The target is large ribosomal subunit protein uL23 from a Candidatus Saccharibacteria bacterium.

Target sequence: MTPITLKPVITEKSMTMAAKGVYMFDVNPRANKPLIATAVKDQFKVDATQVRILIIKGKVKKFKGVEGQRKDKKRAYVTVKKGQKIAVFEINEEAK

Starting nanobody, numbered sequentially: QVQLQESGGGLVQAGGSLRLSCKASGIDLSEIDNTWYRQAPGKERELVALILGYGAPATVDSVKGRFTISRDNVQNTVYLEMNNLKPEDTAVYYCNAIEQAKFLYYWGQGTQVTVSS

Folding the sequences together gives this model.
């Protein structure tokens, strides 16, 4: 129903994990494991064998004497079926 | 035949801005993943930014907050807006298009960006 946003996380760690078949995405707060697996299948045509979700807590900060908390981030770790790859994360090997 | 043509490079002073364009023909970019890579002399190509077919953009940490990737589906063109340029941004910048279902990559010929101090 509601579209799932899959924002790729691009760091040294995420690219290392991609080589092992585990892909990192920041996802919208209402995403759950079944919805993320469906979105990965729809957008990348790969089958997720495992989806792990991590909530990254927002830090408390002050701005002009007003205390506020940054929004939490929901991060998904998607393991894909052996033999499948998400091409945008594998492009460094192609560029070789 | 798929072709990607980069343009908009050139010489700019540090702190300056450029907008690179990557016009595609032979492929419709509307649901295609696109990347920008760069290669400095004596170095390997490195990823700078990407935009997924659904429009989700991302940039690497070294350019976060300075570079913005976008796509215009009407003009079939991907852009890289580069602000607050630094000498270390000097490189040939390459556009790429990715057909995920076929696992195919298409590259442009590159455009030179030179940032003087």
């Amino acid at each position: 129903m509601t579209p799932i946003t899959l924002k790729p996380v691009i760091t040294e760690k995420s690219m290392t994990m991609a080589a092992k078949g585990v892909y990192m995405f920041d996802v919208n707060p209402r995403a759950n494991k079944p919805l993320i697996a469906t979105a990965v299948k729809d957008q990348f045509k790969v089958d997720a064998t495992q989806v792990r979700i991590l909530i990254i807590k927002g830090k408390v900060k002050k701005f002009k004497g007003v205390e506020g908390q940054r929004k939490d981030k929901k991060r998904a770790y998607v393991t894909v079926k052996k033999g499948q790859k998400i091409a945008v994360f594998e492009i460094n090997e192609e560029a070789k | 035949q798929v072709q990607l043509q980069e343009s908009g490079g050139g010489l700019v002073q540090a702190g300056g801005s450029l907008r690179l364009s990557c016009k595609a023909s032979g492929i419709d970019l509307s649901e295609i993943d696109n990347t920008w890579y760069r290669q400095a002399p004596g170095k390997e190509r490195e990823l700078v930014a990407l935009i997924l077919g659904y429009g989700a953009p991302a940039t690497v940490d070294s350019v976060k907050g300075r570079f913005t990737i976008s796509r215009d589906n009407v003009q079939n063109t991907v852009y890289l807006e580069m602000n607050n340029l630094k000498p270390e941004d000097t490189a040939v910048y390459y556009c790429n298009a990715i057909e995920q279902a076929k696992f195919l990559y298409y590259w442009g010929q590159g455009t030179q960006v030179t940032v003087s101090s």

All structures and binding outcomes here are computer predictions, not measurements.

The first design mutates Ala58 to Asn in CDR2, and predicted affinity is essentially unchanged. Alanine packs against the target's Pro8 and Ile10, whereas asparagine only grazes Lys7 and Pro8. The nanobody's framework Tyr37 also loses its hold on target Asn92. The starting design remains the incumbent.

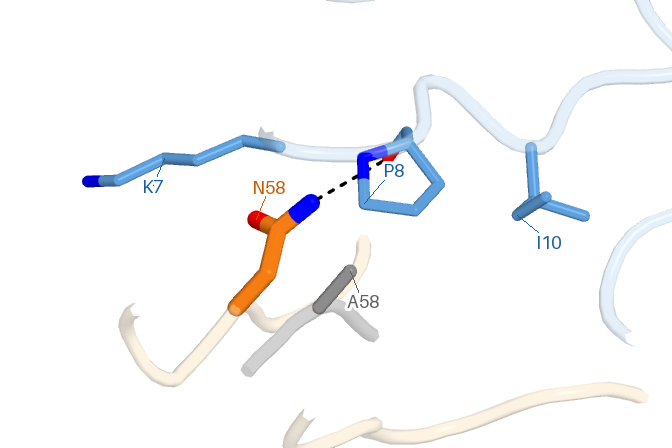
Ala58 to Asn near target Lys7, Pro8 and Ile10, with the old side chain gray, the new one orange and target residues blue. These views use one predicted model apiece and draw its polar contacts as dashes; only those that persist from model to model count as bonds in the text.

Next, Ala58 to Val joins the CDR3 mutations Gln100 to Val and Tyr105 to Glu. Predicted affinity is far lower, with no reliable binding geometry. In the incumbent, Gln100 hydrogen-bonds to the target backbone at Phe44, Lys85 and Ala87, which a valine side chain cannot do. Glutamate also puts a charge where Tyr105 rests on target Ala87, Ile91 and Glu94. Either could contribute.

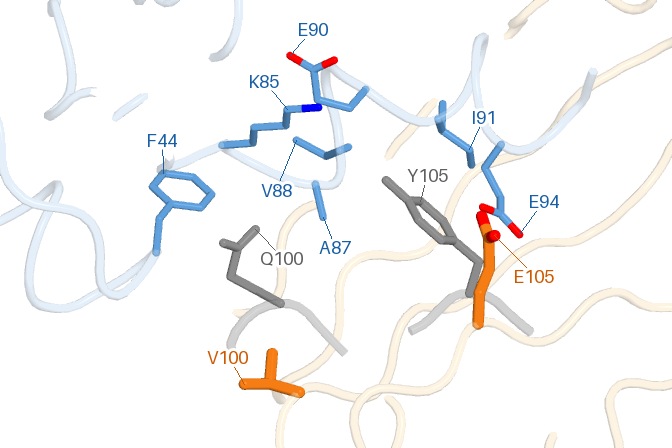
Gln100 to Val and Tyr105 to Glu, overlaid on the incumbent's pose near target Phe44, Lys85, Ala87 and Glu94.

Asp33 to Tyr in CDR1, Leu50 to Ile in CDR2 and Ile98 to Asn in CDR3 together have a strongly negative predicted effect. The new pose is uncertain, but the old contacts offer clues. Leu50 covers target Pro8, Ile10 and Val88, and Ile98 covers Ala87, Val88 and Ile91. Reshaping one and making the other polar may spoil this hydrophobic packing.

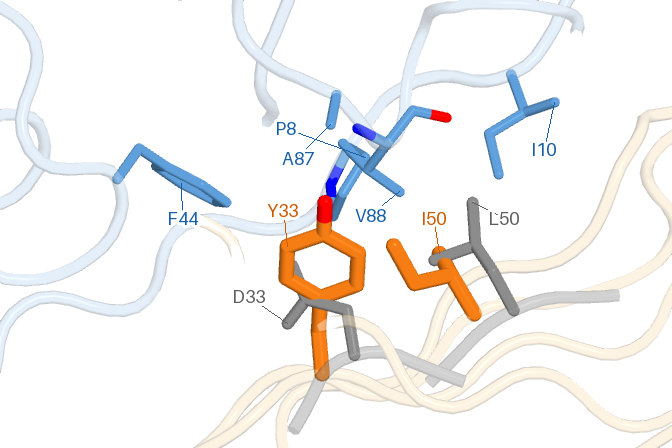
Leu50 to Ile and Asp33 to Tyr near target Pro8, Ile10, Phe44 and Val88.

Combining Ile98 to Leu, Gln100 to Ser and Tyr105 to Phe is expected to give a much weaker binder, with no dependable pose. The mutations look mild, yet serine is probably too short to replace Gln100's bonds, and phenylalanine lacks the hydroxyl with which Tyr105 likely bonds to the backbone of target Ala87.

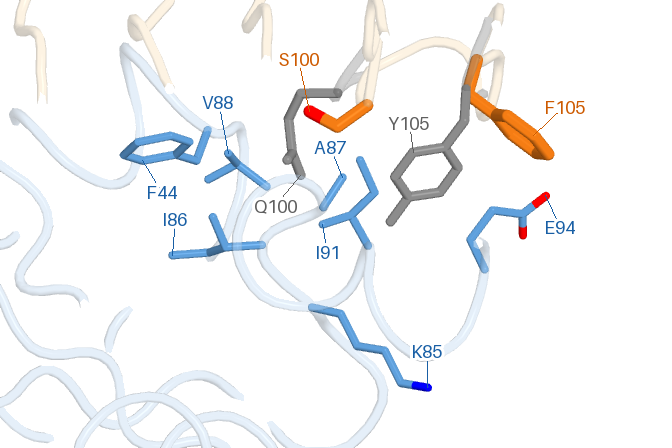
Gln100 to Ser and Tyr105 to Phe, superimposed on the incumbent's pose beside target Phe44, Lys85 and Ala87.

In CDR2, Leu50 to Met, Leu52 to Phe and Ala58 to Trp are jointly predicted to be harmful. All the original side chains touch target Pro8, and Leu52 also meets Phe44 and Val88. Larger replacements may crowd this patch, although the model cannot place the mutant with confidence.

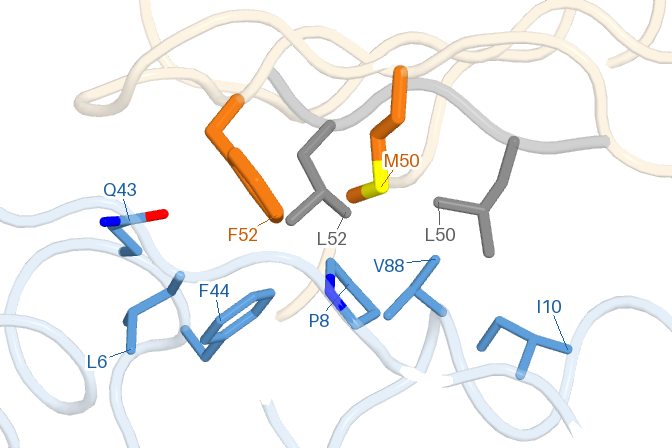
Leu52 to Phe and Leu50 to Met near target Pro8, Ile10, Phe44 and Val88.

With Thr35 to Ile in CDR1, plus Phe103 to Tyr and Tyr105 to Glu in CDR3, predicted affinity is much lower and the pose unresolved. In the incumbent, Thr35 contacts target Ile91, while Phe103 lies against Lys85, Ala87 and Glu90. Glu105 could be repelled by the target's Glu90 and Glu94, but its effect is not isolated.

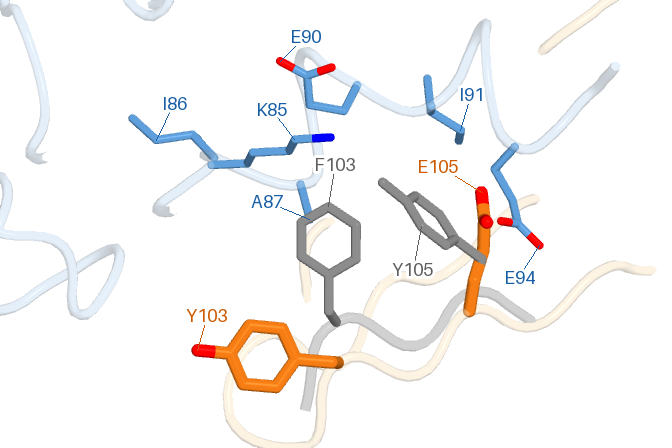
Phe103 to Tyr and Tyr105 to Glu, placed on the incumbent's pose near target Lys85, Ala87, Glu90 and Glu94.

Pairing Ala58 to Asn with Phe103 to Asn has a large negative predicted effect and leaves no trustworthy pose. Since Asn58 alone was neutral, suspicion falls on Asn103. A short, polar amide probably substitutes poorly for the ring lying along the target's Lys85, Ala87 and Glu90.

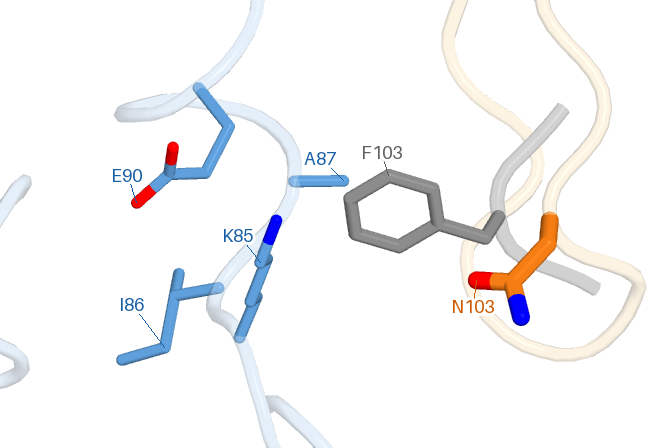
Phe103 to Asn, overlaid on the incumbent's pose by target Lys85, Ala87 and Glu90.

The next design carries Pro57 to Glu and Ala58 to Asn in CDR2, with Tyr105 to His. Predicted affinity is higher. Asn58 now packs against target Lys7 and Ile10 and hydrogen-bonds to the backbone of Pro8, a strand residue. Glu57, like proline, only brushes Lys7. His105 gives up tyrosine's packing but keeps the bond to target Ala87. The nanobody's Tyr37 loses its bonds to target Asn92, and its Trp107 leaves Ala95.

Asn58 made no such backbone bond on its own, so its companions may help position it. This design becomes the incumbent, and all three mutations carry forward.

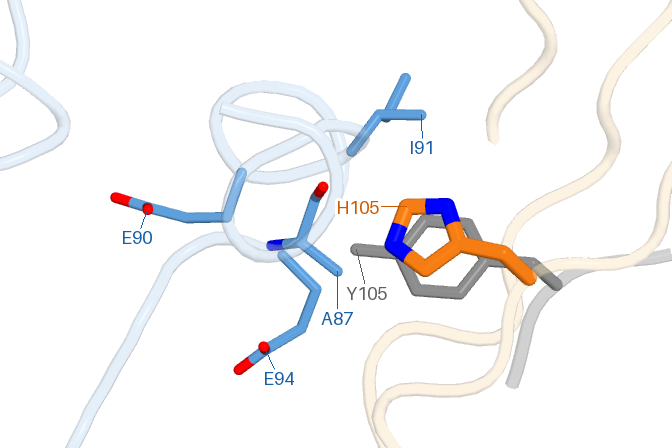
Tyr105 to His beside target Ala87, Glu90, Ile91 and Glu94.

Asp33 to Asn, Ala56 to Val in CDR2 and Ala101 to Pro in CDR3 yield what is expected to be a weaker binder. Asn33 keeps aspartate's contact with target Val88, Val56 gains packing on Lys7, and Pro101 reaches Lys45. Tyr37 even gains a bond to the backbone of target Glu90. However, His105 loses its bond to target Ala87, which may outweigh these additions.

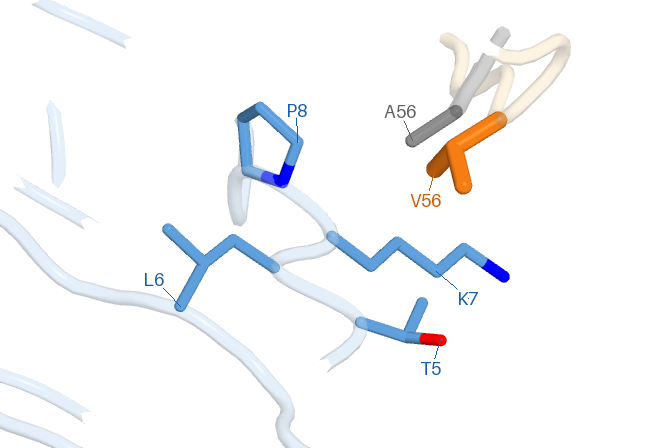
Ala56 to Val alongside target Thr5, Leu6, Lys7 and Pro8.

Lys102 to Arg, in CDR3, is predicted to be harmless but no help. Neither side chain makes lasting contact with the target, and the charge is the same. The incumbent stays.

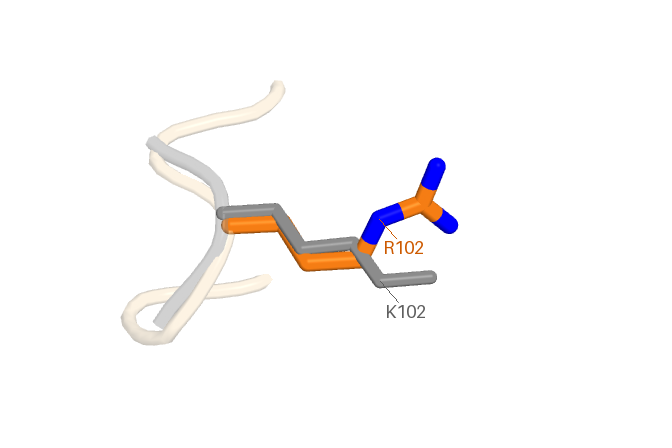
Lys102 to Arg, with no target residue close enough to draw.

For Glu31 to Arg in CDR1, the predicted effect is neutral. This position stays clear of the target before and after, which probably explains why reversing its charge matters so little. The mutation is not kept.

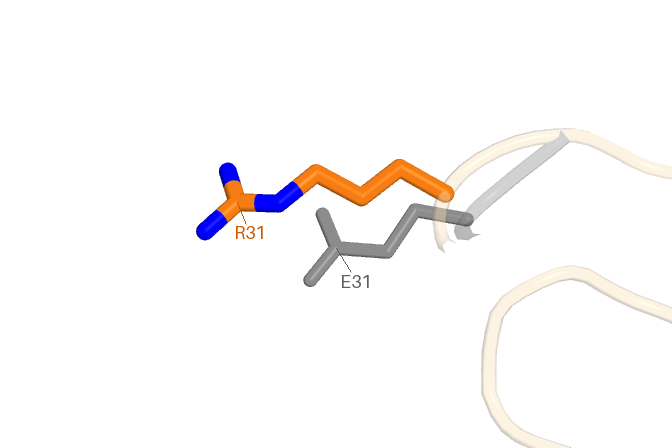
Glu31 to Arg, with no target residue near enough to show.

Mutating Ile98 to Arg makes predicted affinity far lower. Isoleucine packs against the target's helical Ala87 and Val88. Arginine bonds to the backbone of Ala87 and Glu90 but abandons Val88. Meanwhile, Gln100 loses its bond to target Phe44, and His105 its bond to Ala87. The long, charged side chain appears to gain hydrogen bonds at its neighbors' expense, in a place better suited to a compact hydrophobe.

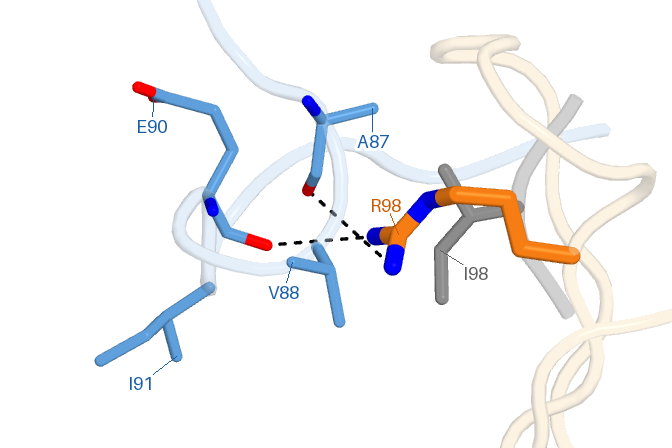
Ile98 to Arg near target Ala87, Val88, Glu90 and Ile91.

Tyr54 to Thr, in CDR2, is predicted to be helpful. Tyrosine bonds to the backbone of target Leu6 and packs against Leu6, Gln43 and Phe44, while threonine retains only Gln43. The contacts do not explain the gain, though a smaller residue might let the loop settle more comfortably. Thr54 joins the incumbent.

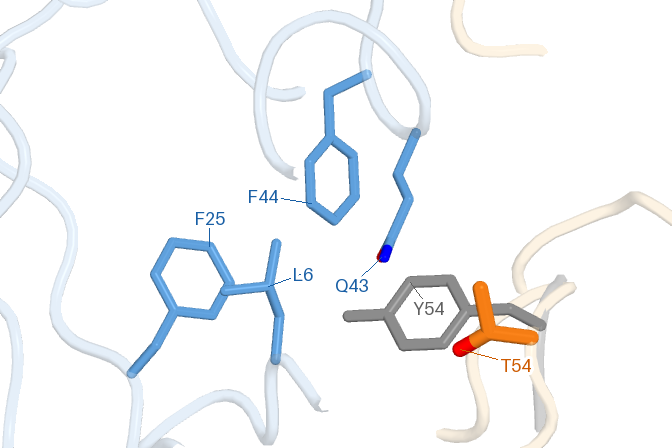
Tyr54 to Thr near target Leu6, Gln43 and Phe44.

Asp28 to Ile and Ile32 to Leu in CDR1, together with Ala101 to Pro, have a negative predicted effect. Neither CDR1 position engages the target before or after. Pro101 again reaches target Lys45, and His105 again loses its Ala87 bond, this time picking up contact with Glu93. Phe103 also slips off target Ala87 and Glu90. The recurrence suggests that proline distorts CDR3, although it is never tested alone.

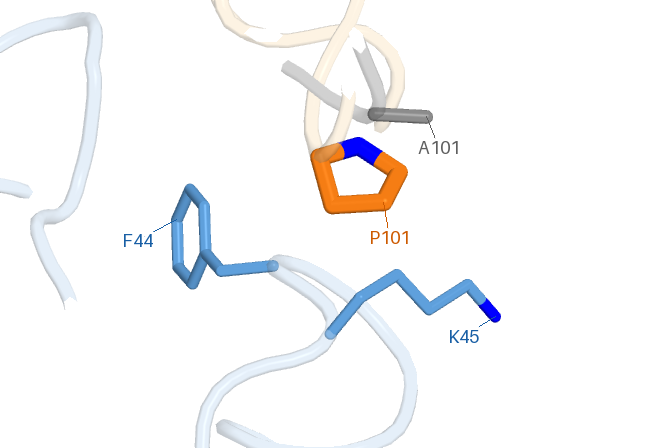
Ala101 to Pro beside target Phe44 and Lys45.

Ala56 to Val returns with Phe103 to Leu, and this design is expected to be a stronger binder. Where alanine only skimmed the target, valine packs against Thr5 and Lys7. Leu103 keeps target Lys85 but relinquishes Ala87 and Glu90, and the nanobody's Asp33 loosens from Val88. Better filling at position 56 may help, and leucine may be hydrophobic enough to replace the ring, but the credit cannot be divided. Both mutations enter the incumbent.

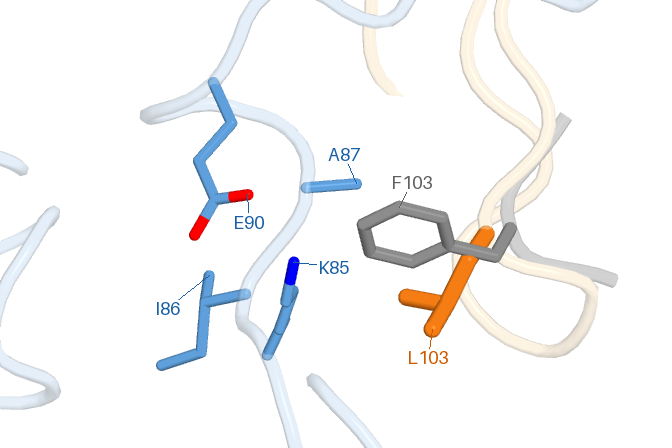
Phe103 to Leu near target Lys85, Ala87 and Glu90.

After Leu52 to Asn, Val56 to Phe and Thr59 to Arg, all in CDR2, predicted affinity is much lower and no convincing pose emerges. Asparagine removes hydrophobic cover from target Pro8, Phe44 and Val88, and phenylalanine may be too bulky beside Thr5 and Lys7. Thr59 only grazed target Ile10, so arginine's role is unclear.

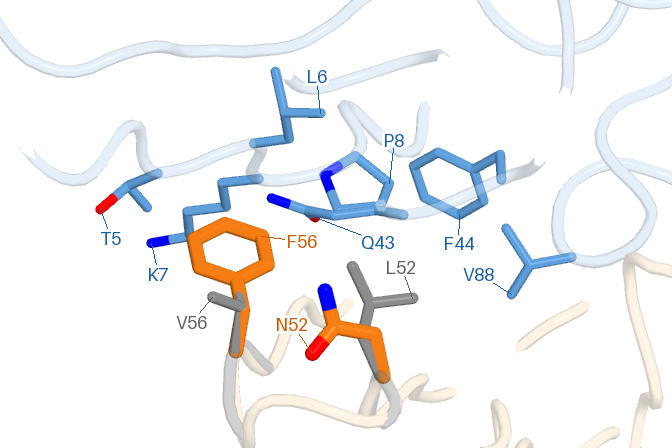
Leu52 to Asn and Val56 to Phe, superimposed on the incumbent's pose near target Thr5, Lys7, Pro8, Phe44 and Val88.

Asp33 to Glu, Thr35 to Arg and Leu103 to Lys are together predicted to be very harmful, leaving the geometry uncertain. Asp33 and Thr35 sit just within reach of target Val88, so longer, charged replacements may intrude on a nonpolar surface. Lys103 would also bring a positive charge next to target Lys85.

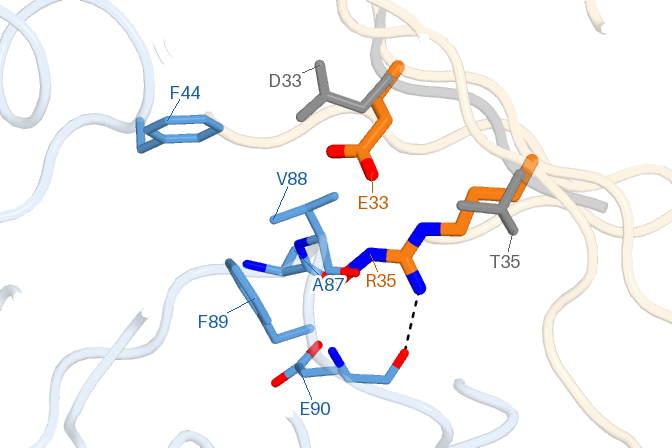
Thr35 to Arg and Asp33 to Glu near target Phe44, Val88 and Glu90.

Asp33 to Leu, Val56 to Lys and His105 to Asn give a far weaker predicted binder, without a credible pose. Lysine replaces a side chain that packs against the target's own Lys7, inviting repulsion. Asparagine may be too short to preserve His105's bond to target Ala87 and its packing on Ala87 and Asn92. Leucine's contribution is unknown.

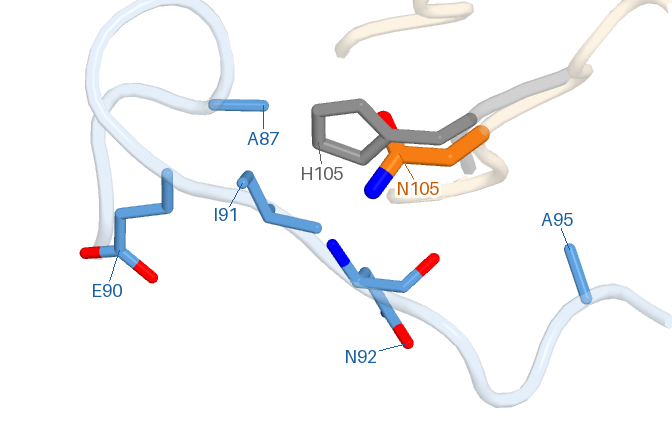
His105 to Asn, overlaid on the incumbent's pose near target Ala87, Ile91 and Asn92.

The best design overall carries Tyr54 to Thr, Ala56 to Val, Pro57 to Glu, Ala58 to Asn, Phe103 to Leu and Tyr105 to His. Its predicted affinity is far higher than the starting nanobody's, and its interface is modelled with confidence.

Final sequence: QVQLQESGGGLVQAGGSLRLSCKASGIDLSEIDNTWYRQAPGKERELVALILGTGVENTVDSVKGRFTISRDNVQNTVYLEMNNLKPEDTAVYYCNAIEQAKLLHYWGQGTQVTVSS

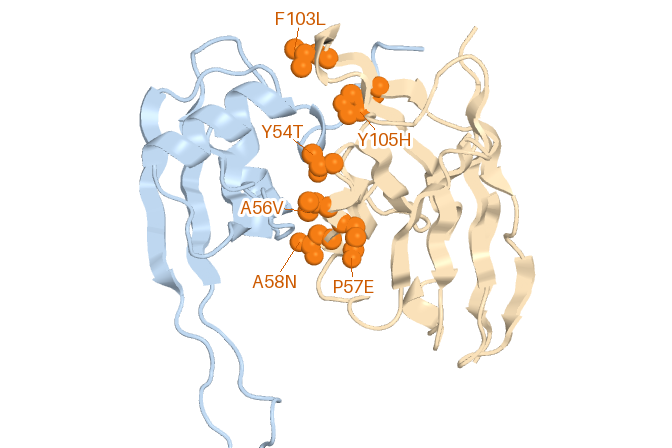
The final complex, with the target pale blue, the nanobody pale orange and side chains that differ from the start as orange spheres.

Against this target, the predictions favor medium-sized hydrophobic side chains at nanobody positions 50, 52 and 98, covering the target's Pro8, Ile10, Phe44, Ala87 and Val88. Framework Leu47 adds contact with target Ile10, and Tyr37 and Arg45 with Ile91. They also favor polar groups that reach the target's backbone: Gln100 to Phe44, Lys85 and Ala87, His105 to Ala87, and Asn58 to Pro8. At the edges, the preferred combination has threonine at 54, valine at 56 and a nonpolar residue at 103.

The clearest thing to avoid is arginine at 98. Evidence from combined mutations also argues against polar residues or extra bulk on the hydrophobic patch, shorter side chains at 100, proline at 101, asparagine at 103 and like charges facing the target's lysines or glutamates. Added contacts do not by themselves raise predicted affinity, particularly when they come at the cost of CDR3's existing bonds to the target backbone.